The binder covers one face of a long helix in a PAS domain-containing protein from Roseobacteraceae, together with a short helix and loop near that target's N terminus. The surface is rich in arginine at one end, has small residues in the middle, and turns to leucine and phenylalanine at the other end. The binder, a 90-residue miniprotein, lies across it with its first and third helices.

Target sequence: MTERSKLDFGSLDATLDRAPYPLTLSDLDRDDQPLIYMNRAFRDMTGTTDAHLGQNCRFLQSDLENDAARAEIRLALEENRRTQVILKNRRMNGETFHNLLLLEPISNKLDSRRLALGAQFELARHELEEFKEEPVQENGFLSKNMTDTTLQLRLERRRVAANSAVQLVQSFITLDGLSKQNL

Starting binder sequence: DYLEEIFQIVQQFLDNVFKNPDLPPDTQSKLRKSFASLVQKYEKKHGGSGDEPTEESQEELKEAVKKFMIELFDEVVKNYEEEEAFFDSR

Predicted structure:
Amino acid sequence: MTERSKLDFGSLDATLDRAPYPLTLSDLDRDDQPLIYMNRAFRDMTGTTDAHLGQNCRFLQSDLENDAARAEIRLALEENRRTQVILKNRRMNGETFHNLLLLEPISNKLDSRRLALGAQFELARHELEEFKEEPVQENGFLSKNMTDTTLQLRLERRRVAANSAVQLVQSFITLDGLSKQNL
Amino acid sequence: DYLEEIFQIVQQFLDNVFKNPDLPPDTQSKLRKSFASLVQKYEKKHGGSGDEPTEESQEELKEAVKKFMIELFDEVVKNYEEEEAFFDSR
């Protein structure tokens, strides 16, 4: 039973599909925060299909150890704040990989819907090793004290890309909410 | 106010994109001019008096805002793709 997105604006799906980085939306108002949208880049990275809509994205975690990352995600969503974690995931073909997840809750005063946008970036081995050298992550974000300045710049660019998707979805939610107030 | 909320969201998007010096200056200037034009069109049509717009006028503005937000997103995607090619070449 795949839940229909309340954000079916025709052009939003096509626009998010043009992004070459994996994107997801989850419904925070429903039990277990089910996945309601994934773009082409996410499907390519993971091997998922529309059959996975309606499930919590933890299905990518399989039997892999992610207790600390899960706890941070839960806390960030409870506190309605963005967060960044590294998840160990398994694609549908069984291959494991490390997923840098940038997660942001989306809501506003005019629309009571609560969504979470997830932007994901598969980490290369050298990127993962750099994170192991940086011991503490402030407020769920990576420290600015990384020794590899090229990697630090790349991660900042990923944050800009993720924030653009958040703002796009936020603007469409606001427009939809304003239309409903006029009905 | 209805349209103030929309323009605040657009302004926040522009501020977010422009905090990072990634976008070429010409692209930033183009985007700022496009936003200013959108705001001016709204103010001209409604006189800035706070009068409620017609249903048709609301829909026109909503579509224009959606189109602008899509253009902003596509510029960010274009810049992201160029930067990823740079990082991958290293």
């Amino acid at each position: 039973m795949t839940e229909r997105s309340k954000l079916d604006f025709g052009s939003l799906d096509a626009t998010l599909d043009r992004a070459p980085y994996p994107l997801t939306l989850s419904d925070l108002d429903r039990d277990d925060q089910p996945l309601i949208y994934m773009n082409r880049a996410f499907r390519d990275m993971t091997g998922t299909t529309d059959a996975h809509l309606g499930q919590n994205c933890r299905f990518l975690q399989s039997d892999l150890e992610n207790d600390a990352a899960r706890a941070e995600i839960r806390l960030a969503l409870e506190e309605n704040r963005r967060t960044q974690v590294i998840l160990k995931n398994r694609r549908m073909n069984g291959e494991t990989f490390h997923n840098l997840l940038l997660l942001e809750p989306i809501s506003n005063k005019l629309d009571s819907r609560r969504l979470a946008l997830g932007a994901q970036f598969e980490l290369a081995r050298h990127e993962l090793e750099e994170f192991k050298e940086e011991p503490v992550q402030e407020n769920g974000f990576l420290s600015k004290n990384m020794t590899d300045t090229t990697l630090q710049l790349r991660l900042e660019r990923r944050r800009v890309a993720a924030n653009s998707a958040v703002q796009l979805v936020q603007s469409f939610i606001t427009l939809d909410g304003l239309s409903k107030q006029n009905l | 106010d209805y349209l103030e909320e929309i323009f605040q969201i657009v302004q926040q998007f522009l501020d977010n994109v422009f905090k990072n010096p990634d976008l070429p200056p010409d692209t930033q200037s183009k985007l700022r001019k496009s936003f200013a034009s959108l705001v001016q069109k709204y103010e001209k049509k409604h006189g800035g008096s706070g009068d409620e717009p017609t249903e048709e006028s609301q829909e026109e503005l909503k579509e224009a805002v959606k189109k602008f937000m899509i253009e902003l997103f596509d510029e960010v995607v274009k810049n992201y793709e160029e930067e990823e090619a740079f990082f991958d070449s290293r």

All structures here are computed, and each shift in binding is a prediction that no experiment has checked.

The first variant changes binder phenylalanine 73 to leucine and arginine 90 to valine, and it matches the starting design in silico. The Phe73 ring sits between target Thr15, Leu16 and Ala19 on one side and Ser164, Ala165 and Leu168 on the other. Leucine reaches only target Thr15, Ser164 and Leu168, while position 90 stays peripheral. The ring's fuller fit appears dispensable, and the starting design is retained.

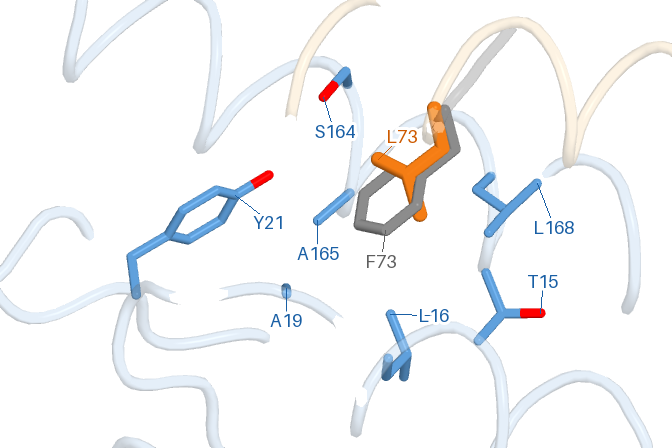
Phenylalanine 73 to leucine, with the old side chain gray, the new one orange, and target residues including Thr15, Ser164 and Leu168 blue. Only one of the repeated predictions is pictured each time, with dashes for its possible hydrogen bonds; the description keeps to bonds found in a majority of the models.

Changing isoleucine 6 to alanine, asparagine 20 to threonine, glutamate 43 to arginine and phenylalanine 87 to isoleucine leaves predicted performance level. Ala6 largely withdraws from target Leu175 and Leu178, and Thr20 drops a hydrogen bond to target Arg157. Ile87 keeps target Arg154 but loses Thr150 and Leu153, while binder position 43 lies off the interface. These outlying contacts seem to tolerate trimming.

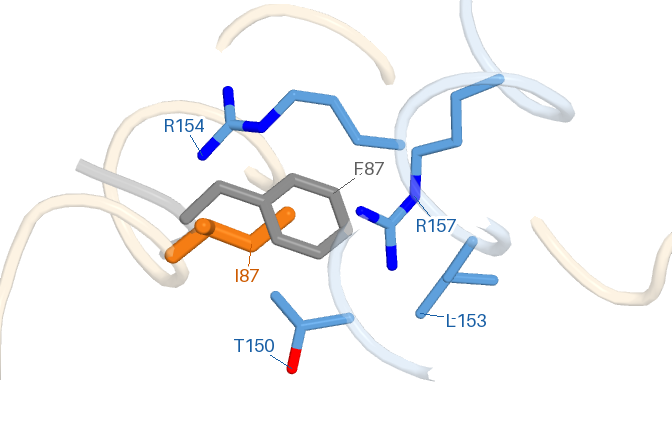
Phenylalanine 87 to isoleucine, beside target Thr150, Leu153 and Arg154.

Next come isoleucine 9 to valine, phenylalanine 73 to glutamine, aspartate 74 to leucine and glutamate 81 to leucine. The variant ties with the start in silico. Gln73 trades some nonpolar contact for hydrogen bonds to target Tyr21 and Ser164, whose hydroxyls may make a polar residue acceptable here. Leu74 rests against target Arg18 in place of a salt bridge, Leu81 shifts from target Pro20 to Tyr21, and Val9 adds target Leu175.

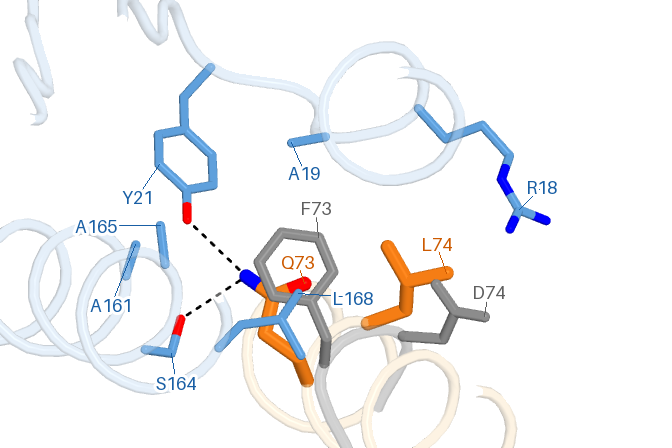
Phenylalanine 73 to glutamine and aspartate 74 to leucine, with target Arg18, Tyr21 and Ser164.

With tyrosine 2 to methionine, methionine 69 to histidine, tyrosine 80 to glutamate and phenylalanine 87 to glutamine, the design underperforms by a wide margin in silico. Binder Tyr80 nestles among target Pro20, Tyr21, Phe121 and Ala161. Glutamate keeps only Tyr21 of these and pairs with target Arg158. Gln87 disengages, and binder Asp88 loses its salt bridge to target Arg154. Wider contact by Met2 and a hydrogen bond from His69 to target Ser171 do not compensate. Putting a charge into the largely nonpolar site at 80 is a plausible cause, though it is not isolated.

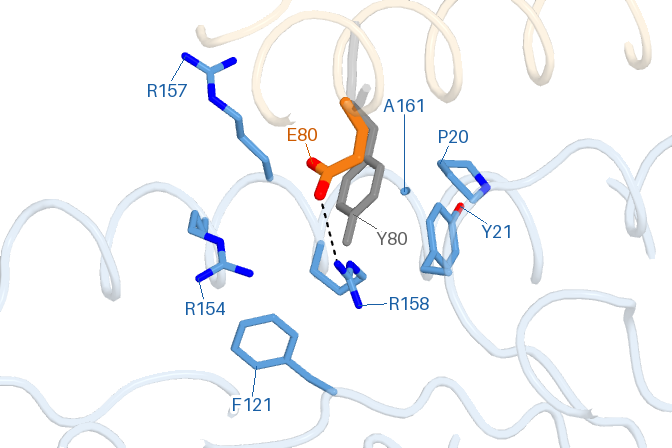
Tyrosine 80 to glutamate, among target Pro20, Tyr21, Phe121 and Arg158.

A variant combining asparagine 20 to histidine, glutamine 58 to lysine, phenylalanine 73 to leucine and glutamate 84 to proline underperforms in silico. His20 and Lys58 forfeit hydrogen bonds to target Arg157 and Asn182 respectively, Leu73 retains only target Ser164, and Pro84 gives up a salt bridge to target Arg154. Since leucine at 73 is tolerated in the first variant, the polar losses or proline's tendency to distort a helix are likelier explanations.

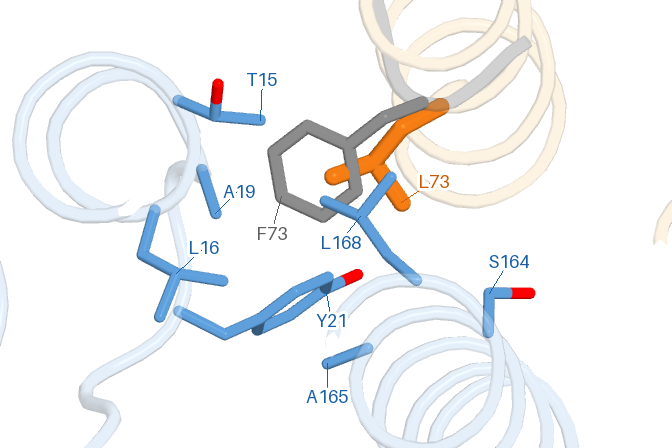
Phenylalanine 73 to leucine, near target Ala19, Ser164 and Leu168.

Phenylalanine 13 to isoleucine, paired with methionine 69 to isoleucine, makes little difference in silico, so the start remains the best design so far. Ile69 meets target Leu168 and Ser171 just as methionine does. Phe13 lies against target Ser164 and Gln167, whereas Ile13 only grazes the long helix. Both positions apparently accept another hydrophobic shape.

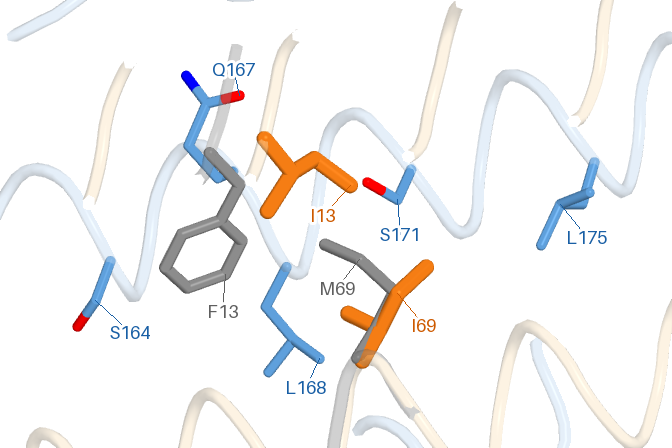
Methionine 69 to isoleucine and phenylalanine 13 to isoleucine, facing target Ser164, Gln167, Leu168 and Ser171.

The next replacements are valine 17 to leucine, aspartate 22 to proline, glutamate 81 to leucine and glutamate 84 to methionine. Together they outperform the start in silico, and all are carried forward. Leu17 reaches target Ser164 and Gln167, where valine has no lasting contact. Met84 lies along target Arg154 and Arg157, Leu81 stays against target Pro20, and Pro22 leaves the interface. The gain comes despite lost salt bridges at 22 and 84, which suggests that the arginines' hydrocarbon stems are useful packing surfaces, although no single replacement can be credited.

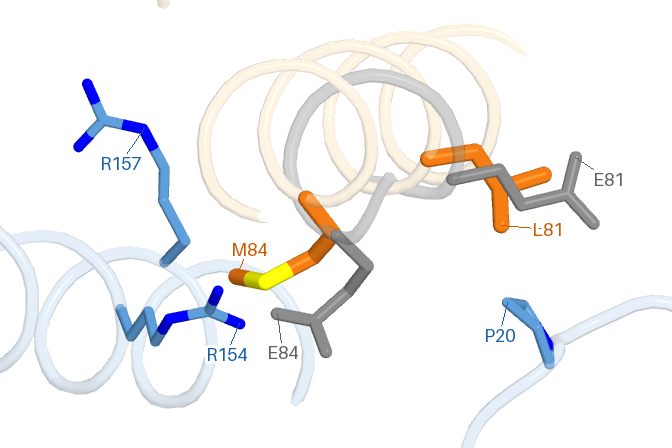
Glutamate 84 to methionine and glutamate 81 to leucine, with target Pro20, Arg154 and Arg157.

Adding isoleucine 9 to valine, asparagine 16 to isoleucine, proline 21 to valine and phenylalanine 73 to tyrosine gives a variant on a par with the best design so far in silico, and it is not kept. Tyr73 hydrogen-bonds to target Tyr21 but loses Leu16, Ala19 and Ala165. Ile16 touches target Gln167 without asparagine's hydrogen bond, Val9 and Val21 make lighter contact, and binder Leu17 lifts away. Gains and losses may cancel.

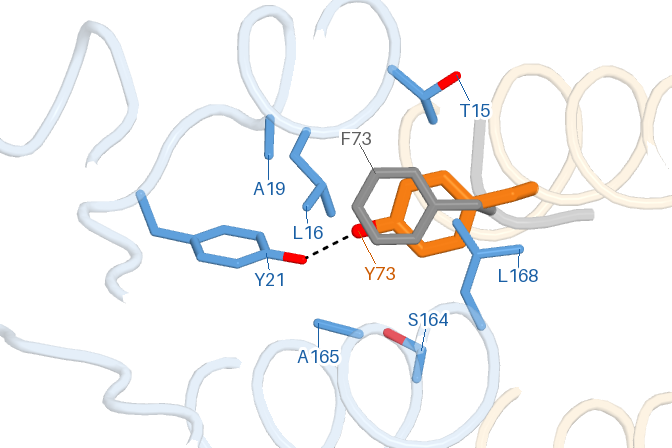
Phenylalanine 73 to tyrosine, beside target Thr15, Tyr21, Ser164 and Leu168.

After glutamine 58 to tyrosine, lysine 62 to arginine, lysine 66 to methionine and tyrosine 80 to histidine, the design underperforms in silico. In the best design so far, Tyr80 spans target Pro20, Tyr21, Arg157, Arg158 and Ala161, but the smaller, more polar histidine meets only target Val160. Positions 62 and 66 both let go of target Leu175, Met66 cannot keep the salt bridge to target Asp176, and Tyr58 finds no partner. Either the vacated site at 80 or the missing lysines could account for the decline.

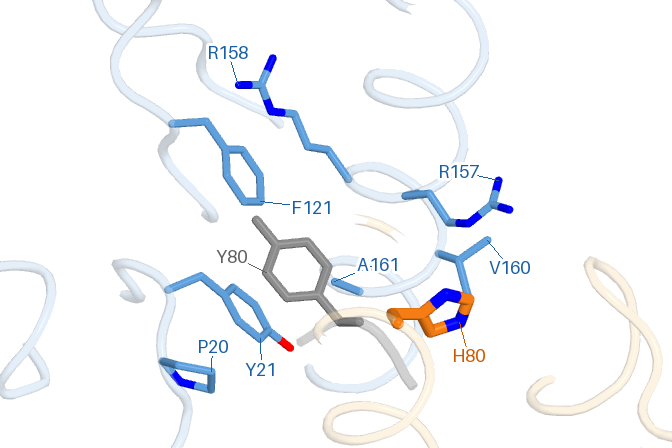
Tyrosine 80 to histidine, with target Pro20, Tyr21, Val160 and Ala161.

Lysine 62 to histidine, phenylalanine 73 to isoleucine, valine 77 to leucine and phenylalanine 87 to aspartate together produce a draw in silico and are set aside. His62 preserves lysine's contact with target Leu175 and its hydrogen bond to Ser179. Ile73 holds only target Ser164 and Leu168, while Leu77 extends to target Tyr21. Asp87 exchanges aromatic packing for a salt bridge to target Arg157, another sign that the rings at 73 and 87 are replaceable.

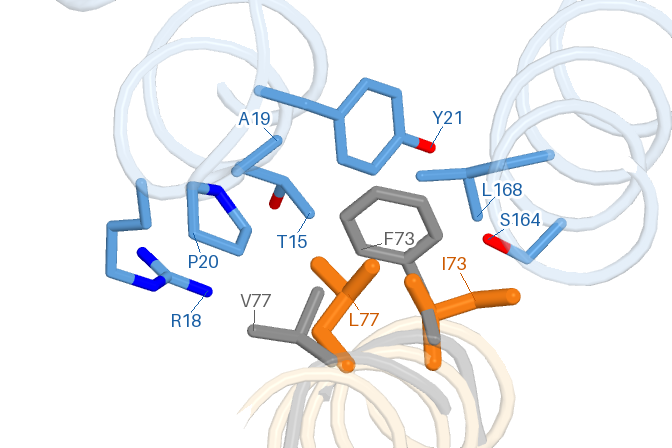
Phenylalanine 73 to isoleucine and valine 77 to leucine, near target Ala19, Pro20, Tyr21 and Leu168.

Another variant carries glutamate 5 to tyrosine, phenylalanine 73 to tyrosine, valine 77 to glycine and tyrosine 80 to methionine. In silico, it underperforms. Tyr5 adds target Leu110, and Tyr73 keeps phenylalanine's contacts while hydrogen-bonding to target Tyr21. However, Gly77 all but abandons target Ala19 and Pro20, and Met80 retains only target Tyr21 and Ala161. Thinner coverage of this target loop probably matters, and glycine may also loosen the binder's helix.

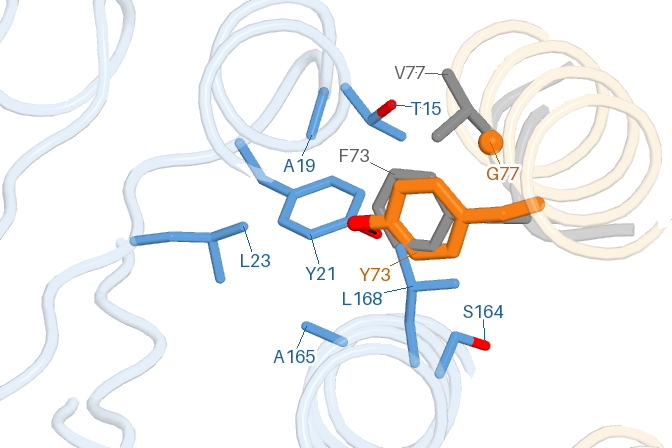
Phenylalanine 73 to tyrosine and valine 77 to glycine, with target Ala19, Tyr21 and Ser164.

Changing asparagine 16 to isoleucine and proline 21 to valine yields a variant that outperforms the best design so far in silico and takes its place. Local contacts do not explain this, since Ile16 loses the hydrogen bond to target Gln167 and Val21 merely brushes target Val160. Farther away, binder Tyr2 gains target Thr174 and Leu110, including a hydrogen bond to the latter's backbone, so the first helix may have resettled. The earlier tie with this same pair suggests that Val9, Tyr73 or both offset the benefit there.

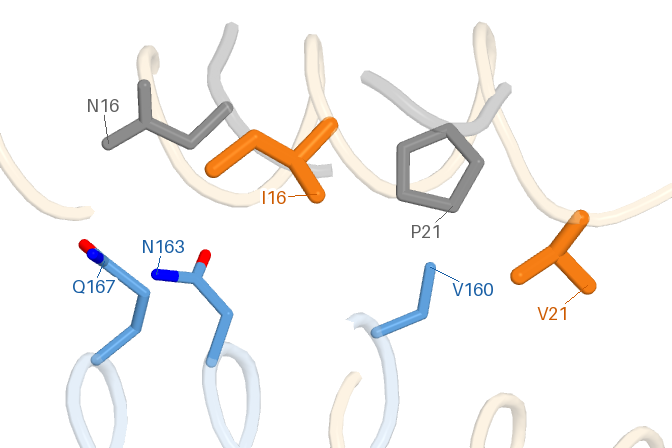
Asparagine 16 to isoleucine and proline 21 to valine, with the old binder overlaid on the new pose beside target Val160, Asn163 and Gln167.

With phenylalanine 13 to aspartate and leucine 81 to phenylalanine, the binder underperforms heavily in silico. Asp13 keeps target Gln167 but loses Ser164, Phe81 comes off target Pro20, and binder Tyr2 loses its hydrogen bond to target Leu110. Because isoleucine is tolerated at 13 with little contact, the cost of partly burying a carboxylate is a likelier cause than the missing ring. The replacement at 81 may contribute too.

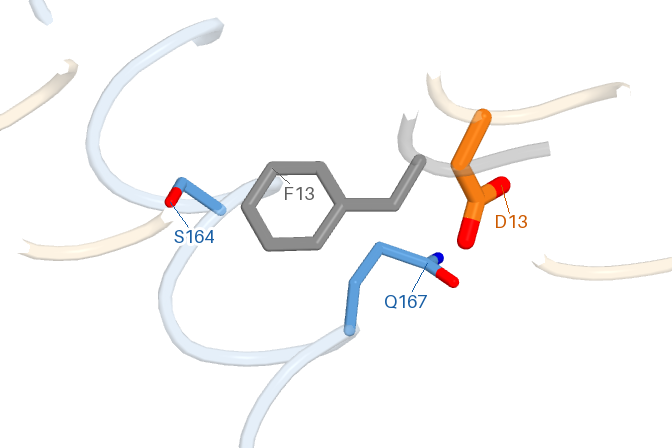
Phenylalanine 13 to aspartate, opposite target Ser164 and Gln167.

Isoleucine 9 to valine, glutamate 43 to arginine, valine 65 to isoleucine and valine 77 to asparagine come next. This combination outperforms in silico and becomes the best design so far. Asn77 gives up target Ala19, keeps Pro20, and gains both packing and a hydrogen bond with target Tyr21. Ile65 stays on target Leu175, Val9 recedes, and Arg43 remains away from the target, while binder Phe13 spreads onto target Val160 and Asn163. The new hydrogen bond may help, but its effect is not separated from the rest.

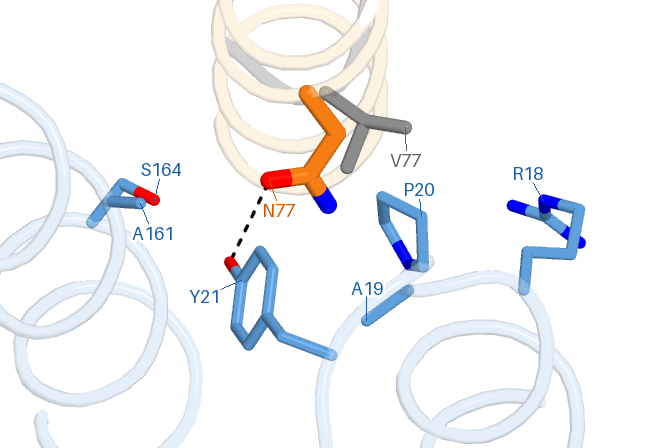
Valine 77 to asparagine, beside target Ala19, Pro20 and Tyr21.

Leucine 72 to isoleucine together with valine 76 to alanine underperforms in silico. Neither residue at 72 engages the target consistently. Ala76 loses valine's contact with target Ser164, although a backbone hydrogen bond to target Arg157 appears, and contacts along the binder's first helix rearrange. A gap at 76 or altered packing within the binder could be responsible.

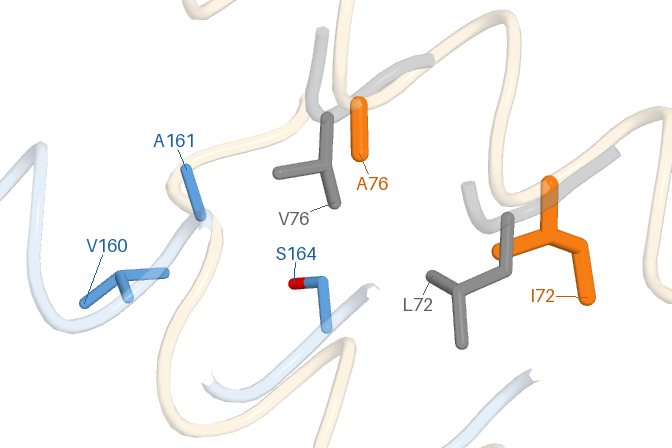
Valine 76 to alanine and leucine 72 to isoleucine, near target Val160, Ala161 and Ser164.

A variant with tyrosine 2 to histidine, isoleucine 65 to leucine, isoleucine 70 to leucine and phenylalanine 73 to tyrosine holds even in silico and is not adopted. His2 leaves target Lys109 and Leu110 for a hydrogen bond to Asn182. Leu65 eases off target Leu175, Leu70 keeps target Thr15 and Phe172, and Tyr73 loses target Leu16 while again hydrogen-bonding to Tyr21. The added polar contacts bring no evident net benefit.

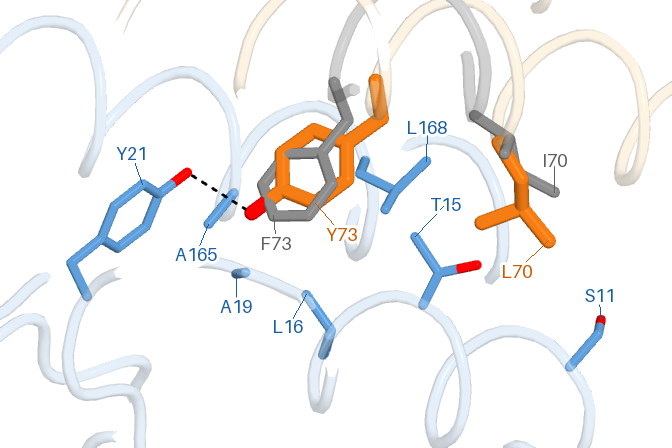
Phenylalanine 73 to tyrosine and isoleucine 70 to leucine, with target Thr15, Tyr21 and Leu168.

The best design overall is the variant that introduces Val9, Arg43, Ile65 and Asn77, on top of the inherited Ile16, Leu17, Val21, Pro22, Leu81 and Met84. It far outperforms the start in silico, and its interface is predicted with confidence.

Final binder sequence: DYLEEIFQVVQQFLDILFKNVPLPPDTQSKLRKSFASLVQKYRKKHGGSGDEPTEESQEELKEAIKKFMIELFDEVNKNYLEEMAFFDSR

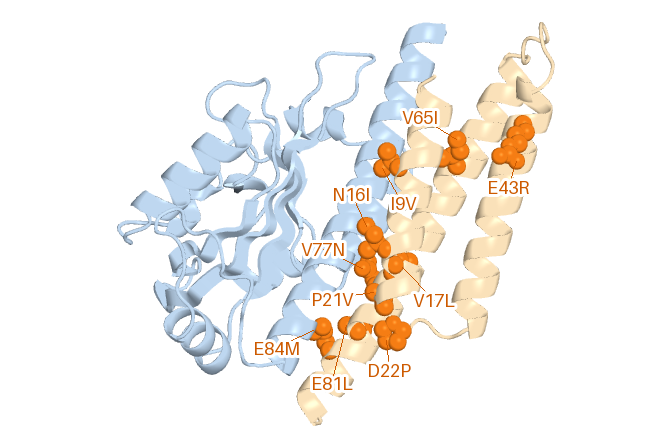
The whole final complex, with the target pale blue, the binder pale orange, and side chains that differ from the start as orange spheres.

Against this target, the predictions favor a third helix that covers both the loop at target Pro20 and Tyr21 and the long helix beside it. Tyrosine at binder position 80 has the strongest case, since every variant that replaces it underperforms, although always alongside other replacements. Around it, the favored design has valine at 76, a hydrogen-bonding asparagine at 77, leucine at 81, and methionine at 84 along the target's arginine stems. Binder Phe73 and Phe87 make broad contacts, yet both positions accept some aliphatic and polar substitutes.

On the first helix, the predictions favor a hydrophobic residue at 13, with nonpolar residues at 16, 17 and loop position 21. Toward target Phe172 and Leu175, they favor aliphatic side chains at 65 and 70, with lysines retained at 62 and 66. The replacements to avoid, as judged from the combinations that underperform, are acidic residues at 13 or 80, very small side chains at 76 or 77, proline at 84, and possibly a bulky ring at 81.